A protein surface that mixes hydrocarbon side chains with lysines and glutamines poses an awkward chemical problem. Covering the greasy parts is usually favorable, but any polar group buried along the way loses its water and needs a partner in return. The site studied here, on the DNA repair protein RecO from Cytophagales, presented such a mixture to an 84-residue helical minibinder. All structures and effects on binding described here were computed, and none was measured.

Target sequence: MLVKTRGIVIKYVKYQEASIIVQVFTEELGLSSFIVNGIRSPRSKRSIGYFQPFSLLDMVAYVKPNRDIQRLSEYKYFAPVHRIQQDIRKSTIVLFLSEILGKLLVHEKGDAQELLFDFLTQSILTFDAMDSEIENFHLHFLLKILPIMGLGVADGDSLIRSMELEMIEEDQRLIGFVSDVIRSDYTDSVAGSGELRFKALELILKYYEHHTDQLGEIKSLKVLHQVFK

Starting binder: SMAENMIKMLFSEIEDIINDPGGDKDKARELIELAVMFIDFKYALENDAAREDGDDTDAARQEREREKQELLDRAQELADEAGQ

Predicted structure:
Amino acid sequence: MLVKTRGIVIKYVKYQEASIIVQVFTEELGLSSFIVNGIRSPRSKRSIGYFQPFSLLDMVAYVKPNRDIQRLSEYKYFAPVHRIQQDIRKSTIVLFLSEILGKLLVHEKGDAQELLFDFLTQSILTFDAMDSEIENFHLHFLLKILPIMGLGVADGDSLIRSMELEMIEEDQRLIGFVSDVIRSDYTDSVAGSGELRFKALELILKYYEHHTDQLGEIKSLKVLHQVFK
Amino acid sequence: SMAENMIKMLFSEIEDIINDPGGDKDKARELIELAVMFIDFKYALENDAAREDGDDTDAARQEREREKQELLDRAQELADEAGQ
């Protein structure tokens, strides 16, 4: 049956000679996989750029309940994200966040799906438009998802206590920084060194792993660290 | 892919620095190191994707390794040029 839905591209892989399998977080179907035939052919009239991570698509798909992979029939952008693709720092953040989302969204089902779709869409649009303060975007992003998943925390102390971690006094700057990020928005200035930001990121990822047990190794983390050190 | 585009952008920027008489060769070396990290990252992801798909042949794996080595060879060429 034909399903019309908006979708947020997470990743794709090459498939056969001229096709891809693209993983998309869709408004109607949640995280789903689609075959896109012919997109890698030299004769293709469509750019594979449609399927870069965080592309925002209007989609028409042939969906069969017994299949793990659906067929994507039609697609177009419902909003542009051009500035992300032209900026190394933004692209690195998107590669990192798409790796995280590909692991987290597999197990997100039901009621949070609509709220999560709306949050992700607005966050991507905000990020694409940002001219400054992008070095904290992924920290804000990962902390803002938590309430939608029922894992929200009010501050850095609460985050640490939830994990039952031993606190030492030299961690106070880190805890304060995380608290400041929680209490602010994407475009707010939150002061911190590259190392403080990276330590905050590691702490947030530990929180995700503690409560979801789904992340494992994040391959993009080293690249992200290098770009923002 | 996005990683592939980023590698191309990095190589282009490195070339611009090297070809500029006033170019900052230390920055070029930093960008070369970053490009190598992106190359490693790109192929680590593609290898994982091929394993999950269950459709990874010896020929496909060898082609990915060849492509990776070509990019690493290019990065080395740029490193040699930046050292001059």
């Amino acid at each position: 049956m034909l399903v019309k839905t908006r979708g947020i591209v997470i990743k794709y892989v090459k498939y056969q000679e001229a096709s891809i399998i693209v993983q998309v977080f869709t408004e109607e179907l949640g995280l789903s996989s689609f075959i896109v035939n012919g997109i890698r052919s030299p004769r293709s009239k469509r750019s594979i750029g449609y399927f870069q991570p965080f592309s925002l698509l209007d989609m028409v798909a042939y969906v069969k309940p017994n299949r793990d992979i659906q067929r994507l029939s039609e697609y177009k952008y419902f909003a542009p994200v051009h500035r992300i693709q032209q900026d190394i720092r933004k692209s690195t953040i998107v590669l990192f966040l798409s790796e995280i989302l590909g692991k987290l969204l597999v197990h997100e089902k039901g009621d949070a799906q609509e709220l999560l779709f709306d949050f992700l869409t607005q966050s991507i649009l905000t990020f694409d438009a940002m001219d400054s303060e992008i070095e904290n975007f992924h920290l804000h992003f990962l902390l803002k998802i938590l309430p939608i998943m029922g894992l929200g925390v009010a501050d850095g102390d609460s985050l640490i206590r939830s994990m039952e971690l031993e606190m030492i006094e030299e961690d106070q700057r880190l805890i304060g920084f995380v608290s400041d990020v929680i209490r602010s928005d994407y475009t707010d200035s939150v002061a911190g060194s590259g190392e403080l930001r990276f330590k905050a990121l590691e702490l947030i990822l530990k929180y995700y792993e503690h409560h979801t047990d789904q992340l494992g190794e994040i391959k993009s983390l080293k690249v992200l660290h290098q770009v923002f050190k | 892919s996005m990683a592939e585009n980023m590698i191309k952008m990095l190589f282009s920027e490195i070339e611009d620095i090297i070809n500029d008489p006033g170019g900052d060769k230390d920055k070029a070396r930093e960008l070369i190191e970053l490009a190598v990290m992106f190359i490693d990252f790109k192929y680590a992801l593609e290898n994982d994707a091929a394993r999950e798909d269950g459709d990874d042949t010896d020929a496909a794996r060898q082609e990915r390794e060849r492509e990776k080595q070509e990019l690493l060879d290019r990065a080395q060429e740029l490193a040699d040029e930046a050292g001059q």

In the starting model, the binder's first helix lay against target residues including I88, S91, T92 and L95, while its second ran along the target's K219 to V227. Each mutant carried one substitution and was compared with the working design, the best-ranked sequence up to that point.

## Mutant 1: M2F

Replacing M2, in the binder's first helix, with phenylalanine made the design rank far worse. The methionine had nestled among the target's Q52, P53, S91, V94 and L95, with a backbone hydrogen bond to Q52. Phenylalanine kept those neighbors but lost the bond, and the binder's M6 and F38 parted from target L95 and T92, respectively. A rigid ring probably could not settle where the flexible chain had, and M2 stayed.

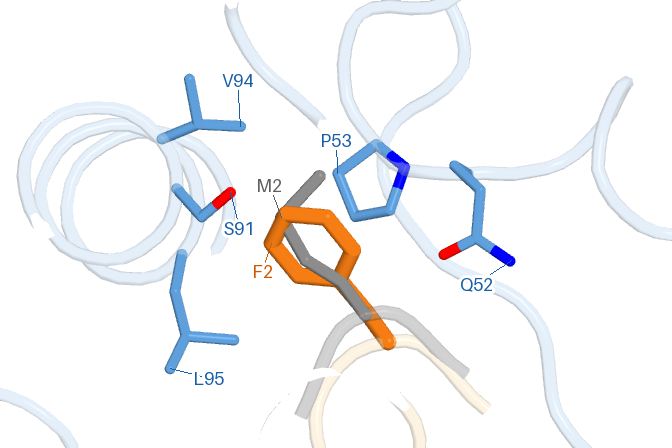
M2F, with the old side chain in gray, the new one in orange, and target residues Q52, P53, S91, V94 and L95 in blue. Here and below, any dashes link polar atoms that lie close in one sampled model; the description keeps to bonds found in a majority of the models.

## Mutant 2: M6Q

M6Q, one turn along the same helix, left the ranking about the same. Methionine had rested against the target's S91, T92 and L95, whereas glutamine touched I88 and hydrogen-bonded to S91 and T92. Binder M2 also lost its packing against target Q52. The new polar bonds may have roughly paid for the lost packing, and the substitution was not kept.

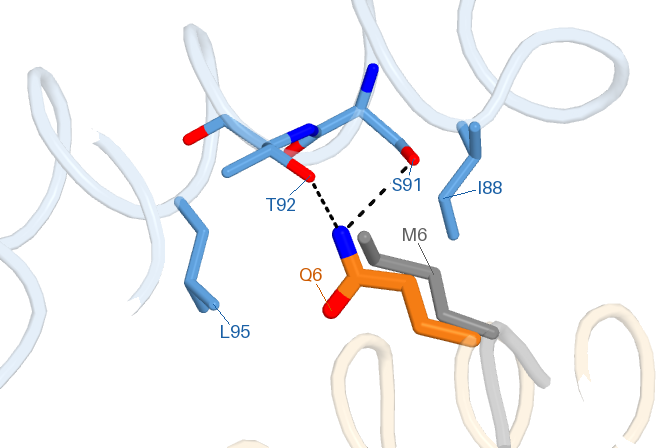
M6Q beside target residues I88, S91, T92 and L95.

## Mutant 3: M2Y

With M2Y, the design ranked far worse. Tyrosine preserved methionine's contacts, including the backbone bond to target Q52, and added hydrogen bonds to the side chain and backbone of target S91, so the contacts did not explain the drop. Taken with M2F, the result suggested that this hollow accommodated aromatic bulk poorly. Methionine was retained.

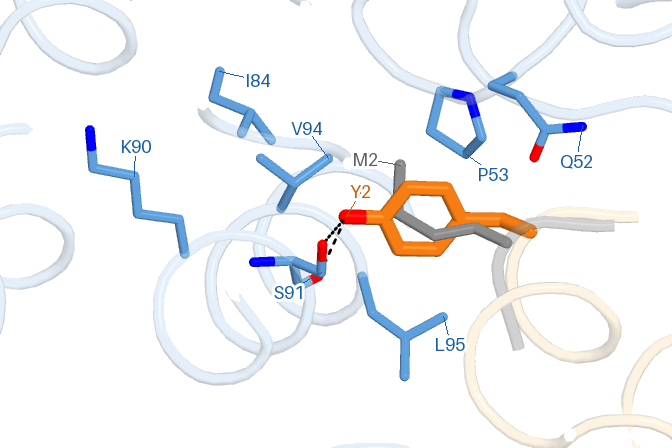
M2Y among target residues Q52, P53, I84, K90, S91, V94 and L95.

## Mutant 4: L34M

In the binder's second helix, L34M ranked far worse and was discarded. Leucine had sat against the target's Q226 and V227. The mutant could not be placed reliably on the target, leaving no new contacts to interpret. Leucine's compact, branched shape may have helped seat this part of the helix in a way that the floppier methionine could not.

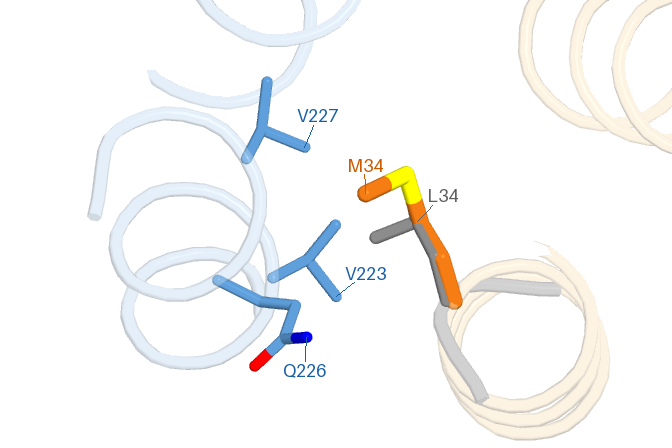
L34M near target residues V223, Q226 and V227.

## Mutant 5: F38V

Shrinking F38 to valine, also in the second helix, gave a design that ranked better. The ring had contacted the target's T92, V223 and V227, while valine only grazed V223. Binder M2 and M37 lost packing against target Q52 and V223, respectively, but binder E30 gained a salt bridge to target K229. Removing the ring perhaps let the helices settle with less strain. F38V entered the working design.

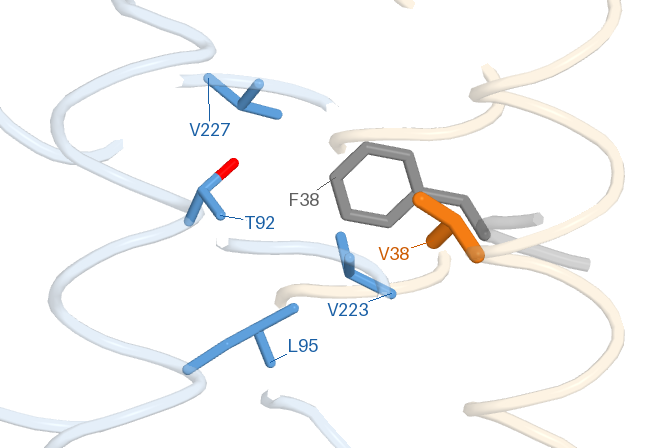
F38V facing target residues T92, L95, V223 and V227.

## Mutant 6: M6Q with V38 present

On this new background, M6Q ranked worse. Methionine had been touching the target's I88, S91, T92 and L95. Glutamine again hydrogen-bonded to S91 and T92 and gave up L95, while binder M37 regained target V223. Much the same exchange had been neutral earlier, so nonpolar bulk here may have mattered more once the binder's F38 was gone. M6 remained.

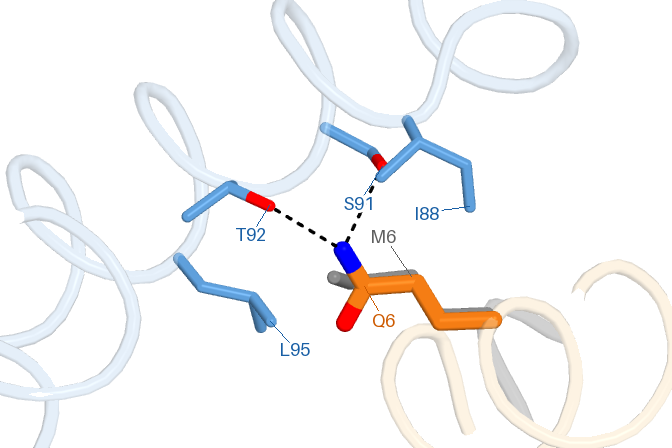
M6Q with the target's I88, S91, T92 and L95.

## Mutant 7: A44Y

The second-helix substitution A44Y ranked worse and was dropped. Alanine had lain against the target's K219, and tyrosine kept that contact while adding a hydrogen bond. However, the salt bridges from binder D48 to target K219 and from binder E30 to target K229 both disappeared. The tyrosine may have displaced a charged partner that suited K219 better.

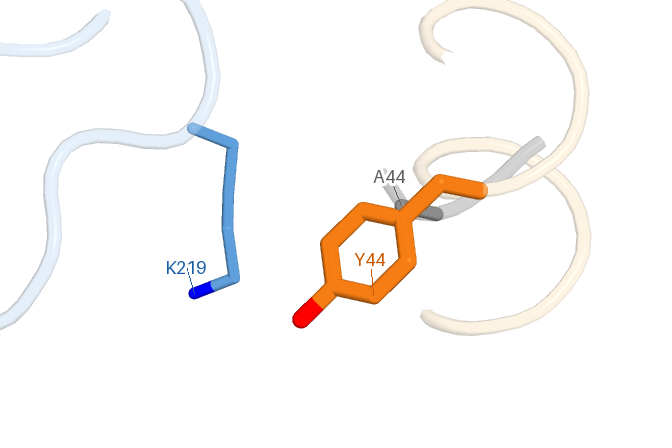
A44Y next to target residue K219.

## Mutant 8: N5I

The ranking hardly moved with N5I, in the first helix. Asparagine had hydrogen-bonded to the backbone of target Q85. Isoleucine, whose side chain cannot make that bond, leaned against the target's Q52 and Q85, and the bridge from binder E30 to target K229 was lost. Gains and losses seemed to cancel, so the working design kept N5.

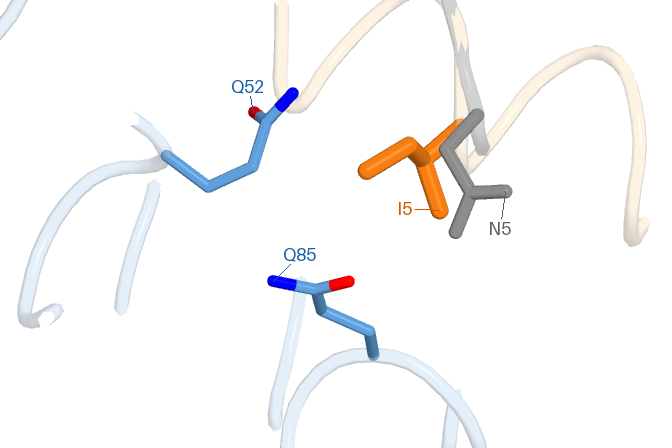
N5I beside target residues Q52 and Q85.

## Mutant 9: D53F

D53F, at the end of the second helix, ranked better and was carried forward. Aspartate had made no lasting contact, but phenylalanine reached V13 and I21 on the target's strands. Nearby, binder D55 met target Y15 and hydrogen-bonded to the backbone of Q16, and farther off, binder M2 picked up target I84. Covering exposed hydrocarbon on the strands was the likely benefit.

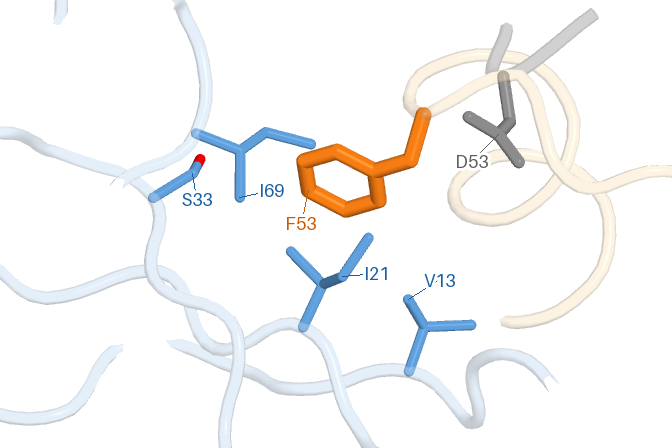
D53F with target residues V13, I21, S33 and I69.

## Mutant 10: E30D

Shortening the second helix's E30 to aspartate produced a mutant that ranked about level with the working design. Glutamate had formed a salt bridge with target K229, whereas aspartate, one carbon shorter, merely brushed target Q226. The bridge apparently contributed little, as is common for ion pairs exposed to water. E30D was not adopted.

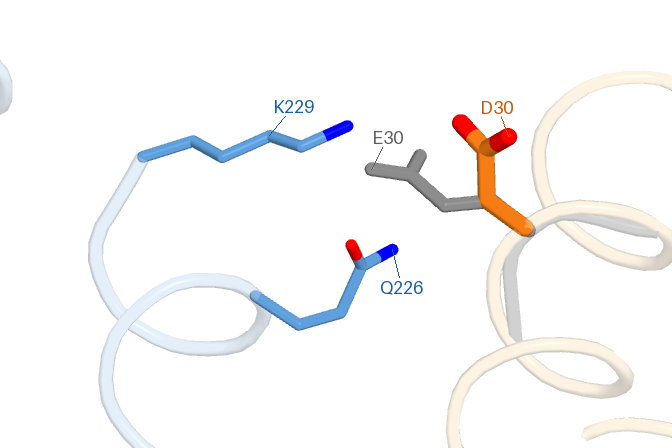
E30D near target residues Q226 and K229.

## Mutant 11: D55V

The design ranked better with D55V, in the loop after the second helix. Valine kept aspartate's contact with target Y15 and gave up the hydrogen bond to the Q16 backbone. Around it, binder A49 shifted from target V13 to K11, binder F53 also reached K11, and binder E52 hydrogen-bonded to target Q23, although binder M6 lost target I88. A nonpolar side chain was probably cheaper to bury against Y15 than a charged one, and the neighboring adjustments may have helped. D55V joined the working design.

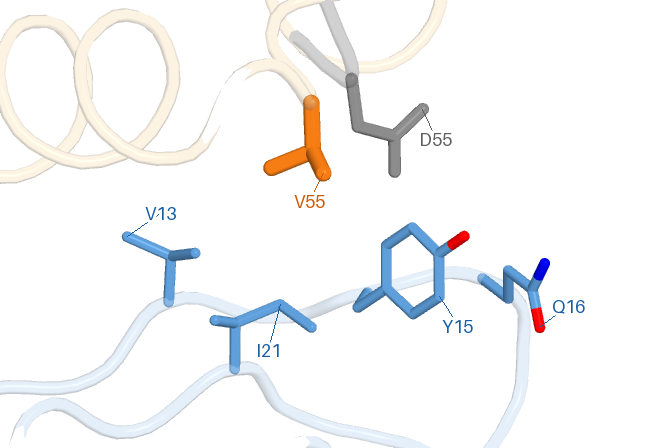
D55V among target residues V13, Y15, Q16 and I21.

## Mutant 12: M9Q

Back in the first helix, M9Q ranked about the same. Methionine had touched the target's Q86 and I88. Glutamine, of similar length, held on to I88 and exchanged the Q86 contact for a hydrogen bond to the backbone of target Q85. It looked like an even trade, and M9 stayed.

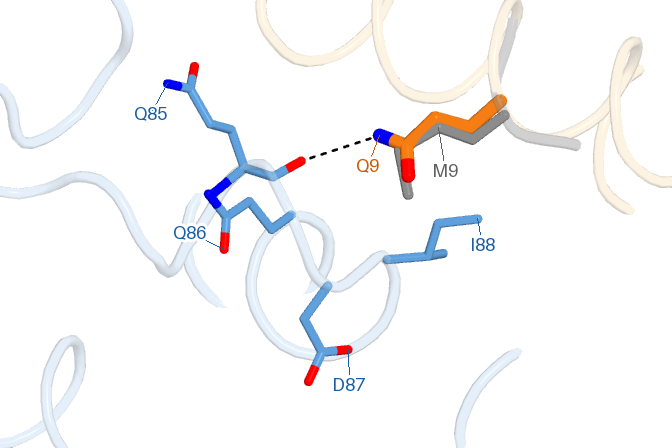
M9Q alongside target residues Q85, Q86, D87 and I88.

## Mutant 13: E46N

E46N made no real difference to the ranking and was set aside. This second-helix glutamate had only skimmed the target's V13, and asparagine made similarly faint contact with Y12 and V13. With so little engagement, neither the charge nor the length of the side chain appeared to matter much.

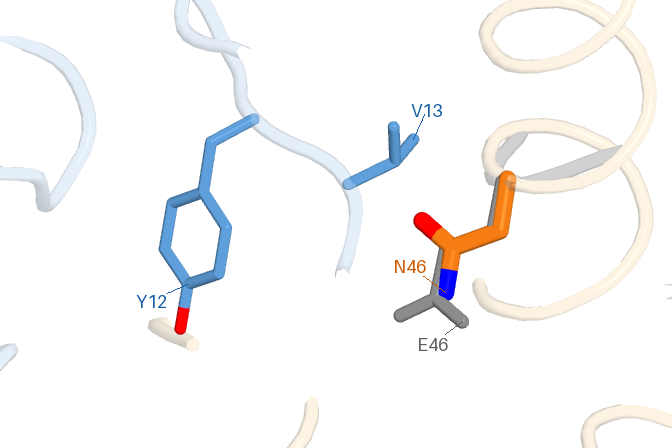
E46N near target residues Y12 and V13.

## Mutant 14: M6L

A leucine in place of the binder's M6 ranked on a par with the working design. By this stage methionine lay against the target's S91 and T92, while leucine turned to I88. Binder L10 lost its own contact with I88, and binder A3 gained one with target L95. The first helix seemed to redistribute its nonpolar contacts without net benefit, so M6 was kept.

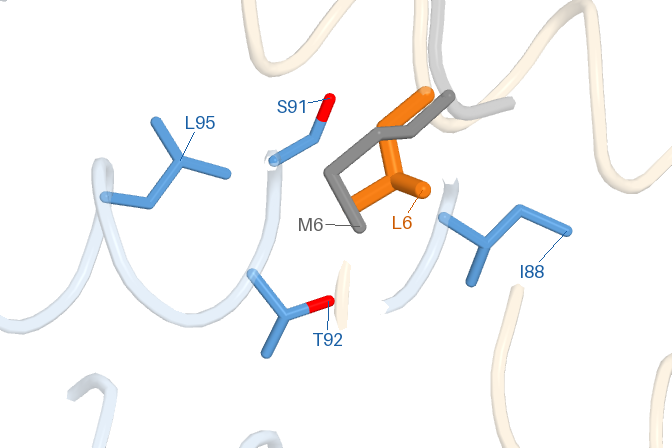
M6L beside target residues I88, S91, T92 and L95.

## Mutant 15: E67D

In the third helix, E67D left the rank essentially unchanged. Glutamate had reached the target's K14 to form a salt bridge, and the shorter aspartate found no consistent partner. This peripheral ion pair also appeared dispensable, though E67 remained in the working design.

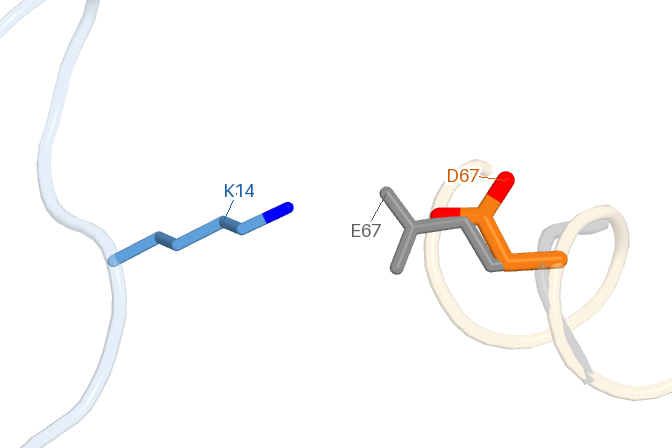
E67D with target residue K14.

## Mutant 16: E30D with V55 present

Tried on the background containing V55, E30D again ranked about the same. Glutamate now only skirted the target's Q226 and K229, and aspartate retained just a glancing contact with Q226. There was evidently little to lose here, and the substitution was again left out.

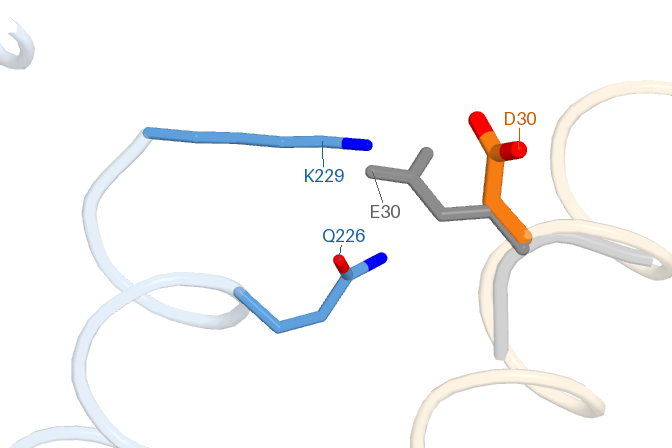
E30D with the target's Q226 and K229.

## Mutant 17: F53R

Exchanging the binder's F53 for arginine made the design rank worse. The ring had spread across K11, V13, I21, Q23 and S33 on the target's strands. Arginine touched I21 and hydrogen-bonded to S33, and binder E52 lost its bond to target Q23. Like the original aspartate, a charged side chain seemed a poor cover for this patch, and a positive one may also have been repelled by target K11. F53 was retained.

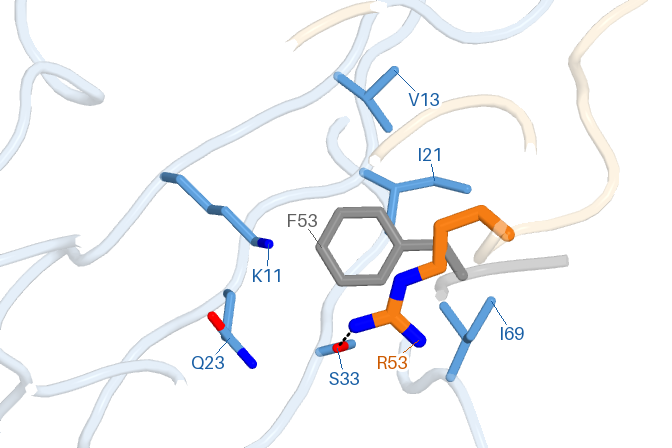
F53R among target residues K11, V13, I21, Q23, S33 and I69.

## Mutant 18: M9Y

M9Y ranked roughly level with the working design and was not taken up. In the first helix, tyrosine kept methionine's contact with target I88 but not Q86. Binder M6 moved from target T92 to I88, and binder V55 gained target I21. Meanwhile, binder M2 lost target I84 and binder N5 lost its bond to the Q85 backbone. These shifts apparently balanced out.

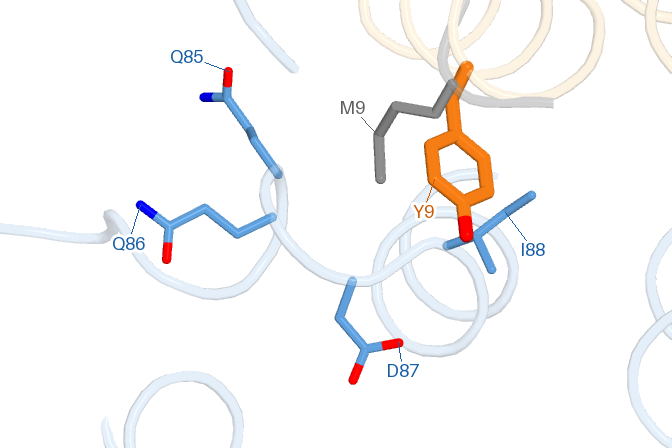
M9Y alongside target residues Q85, Q86, D87 and I88.

## What this target wants from a binder

The best design combined F38V, D53F and D55V. It ranked far better than the start, and its interface was predicted with confidence.

Final binder: SMAENMIKMLFSEIEDIINDPGGDKDKARELIELAVMVIDFKYALENDAAREFGVDTDAARQEREREKQELLDRAQELADEAGQ

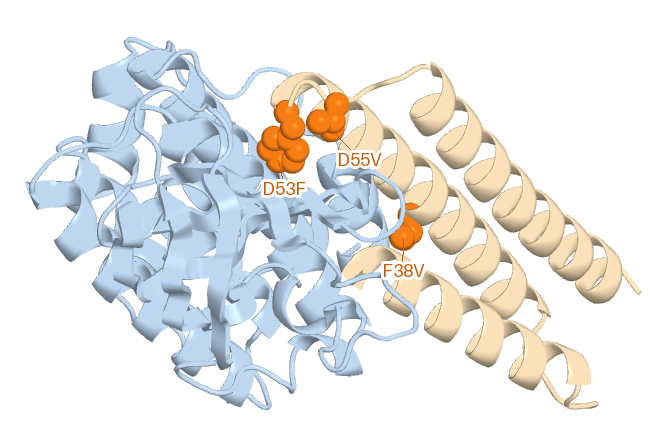
The whole final complex, with the target in pale blue, the binder in pale orange, and the side chains changed by F38V, D53F and D55V as orange spheres.

Against the target's helices, the predictions favored nonpolar side chains of particular shapes. The most sensitive binder positions tested were M2, in the hollow lined by target P53, S91, V94 and L95, and L34, against target Q226 and V227. At binder position 38, a small valine was preferred to phenylalanine. Position 6 accepted methionine or leucine, while glutamine fell behind once V38 was present. Binder F41 lay against target L95, K219, S220 and V223, but its importance went untested.

On the target's strands, the predictions favored hydrophobic cover, with phenylalanine at binder position 53 over target V13 and I21, and valine at 55 against target Y15. Binder positions 5, 9, 30, 46 and 67 tolerated the substitutions tried, even when a salt bridge was lost.

The choices to avoid in the binder, according to these models, were aromatic rings at position 2, methionine at 34, charged residues at 53, aspartate at 55, and tyrosine at 44, where alanine left D48 paired with target K219. An added hydrogen bond was no guarantee of stronger predicted binding, which seemed to depend more on giving each nonpolar patch a side chain that fitted it.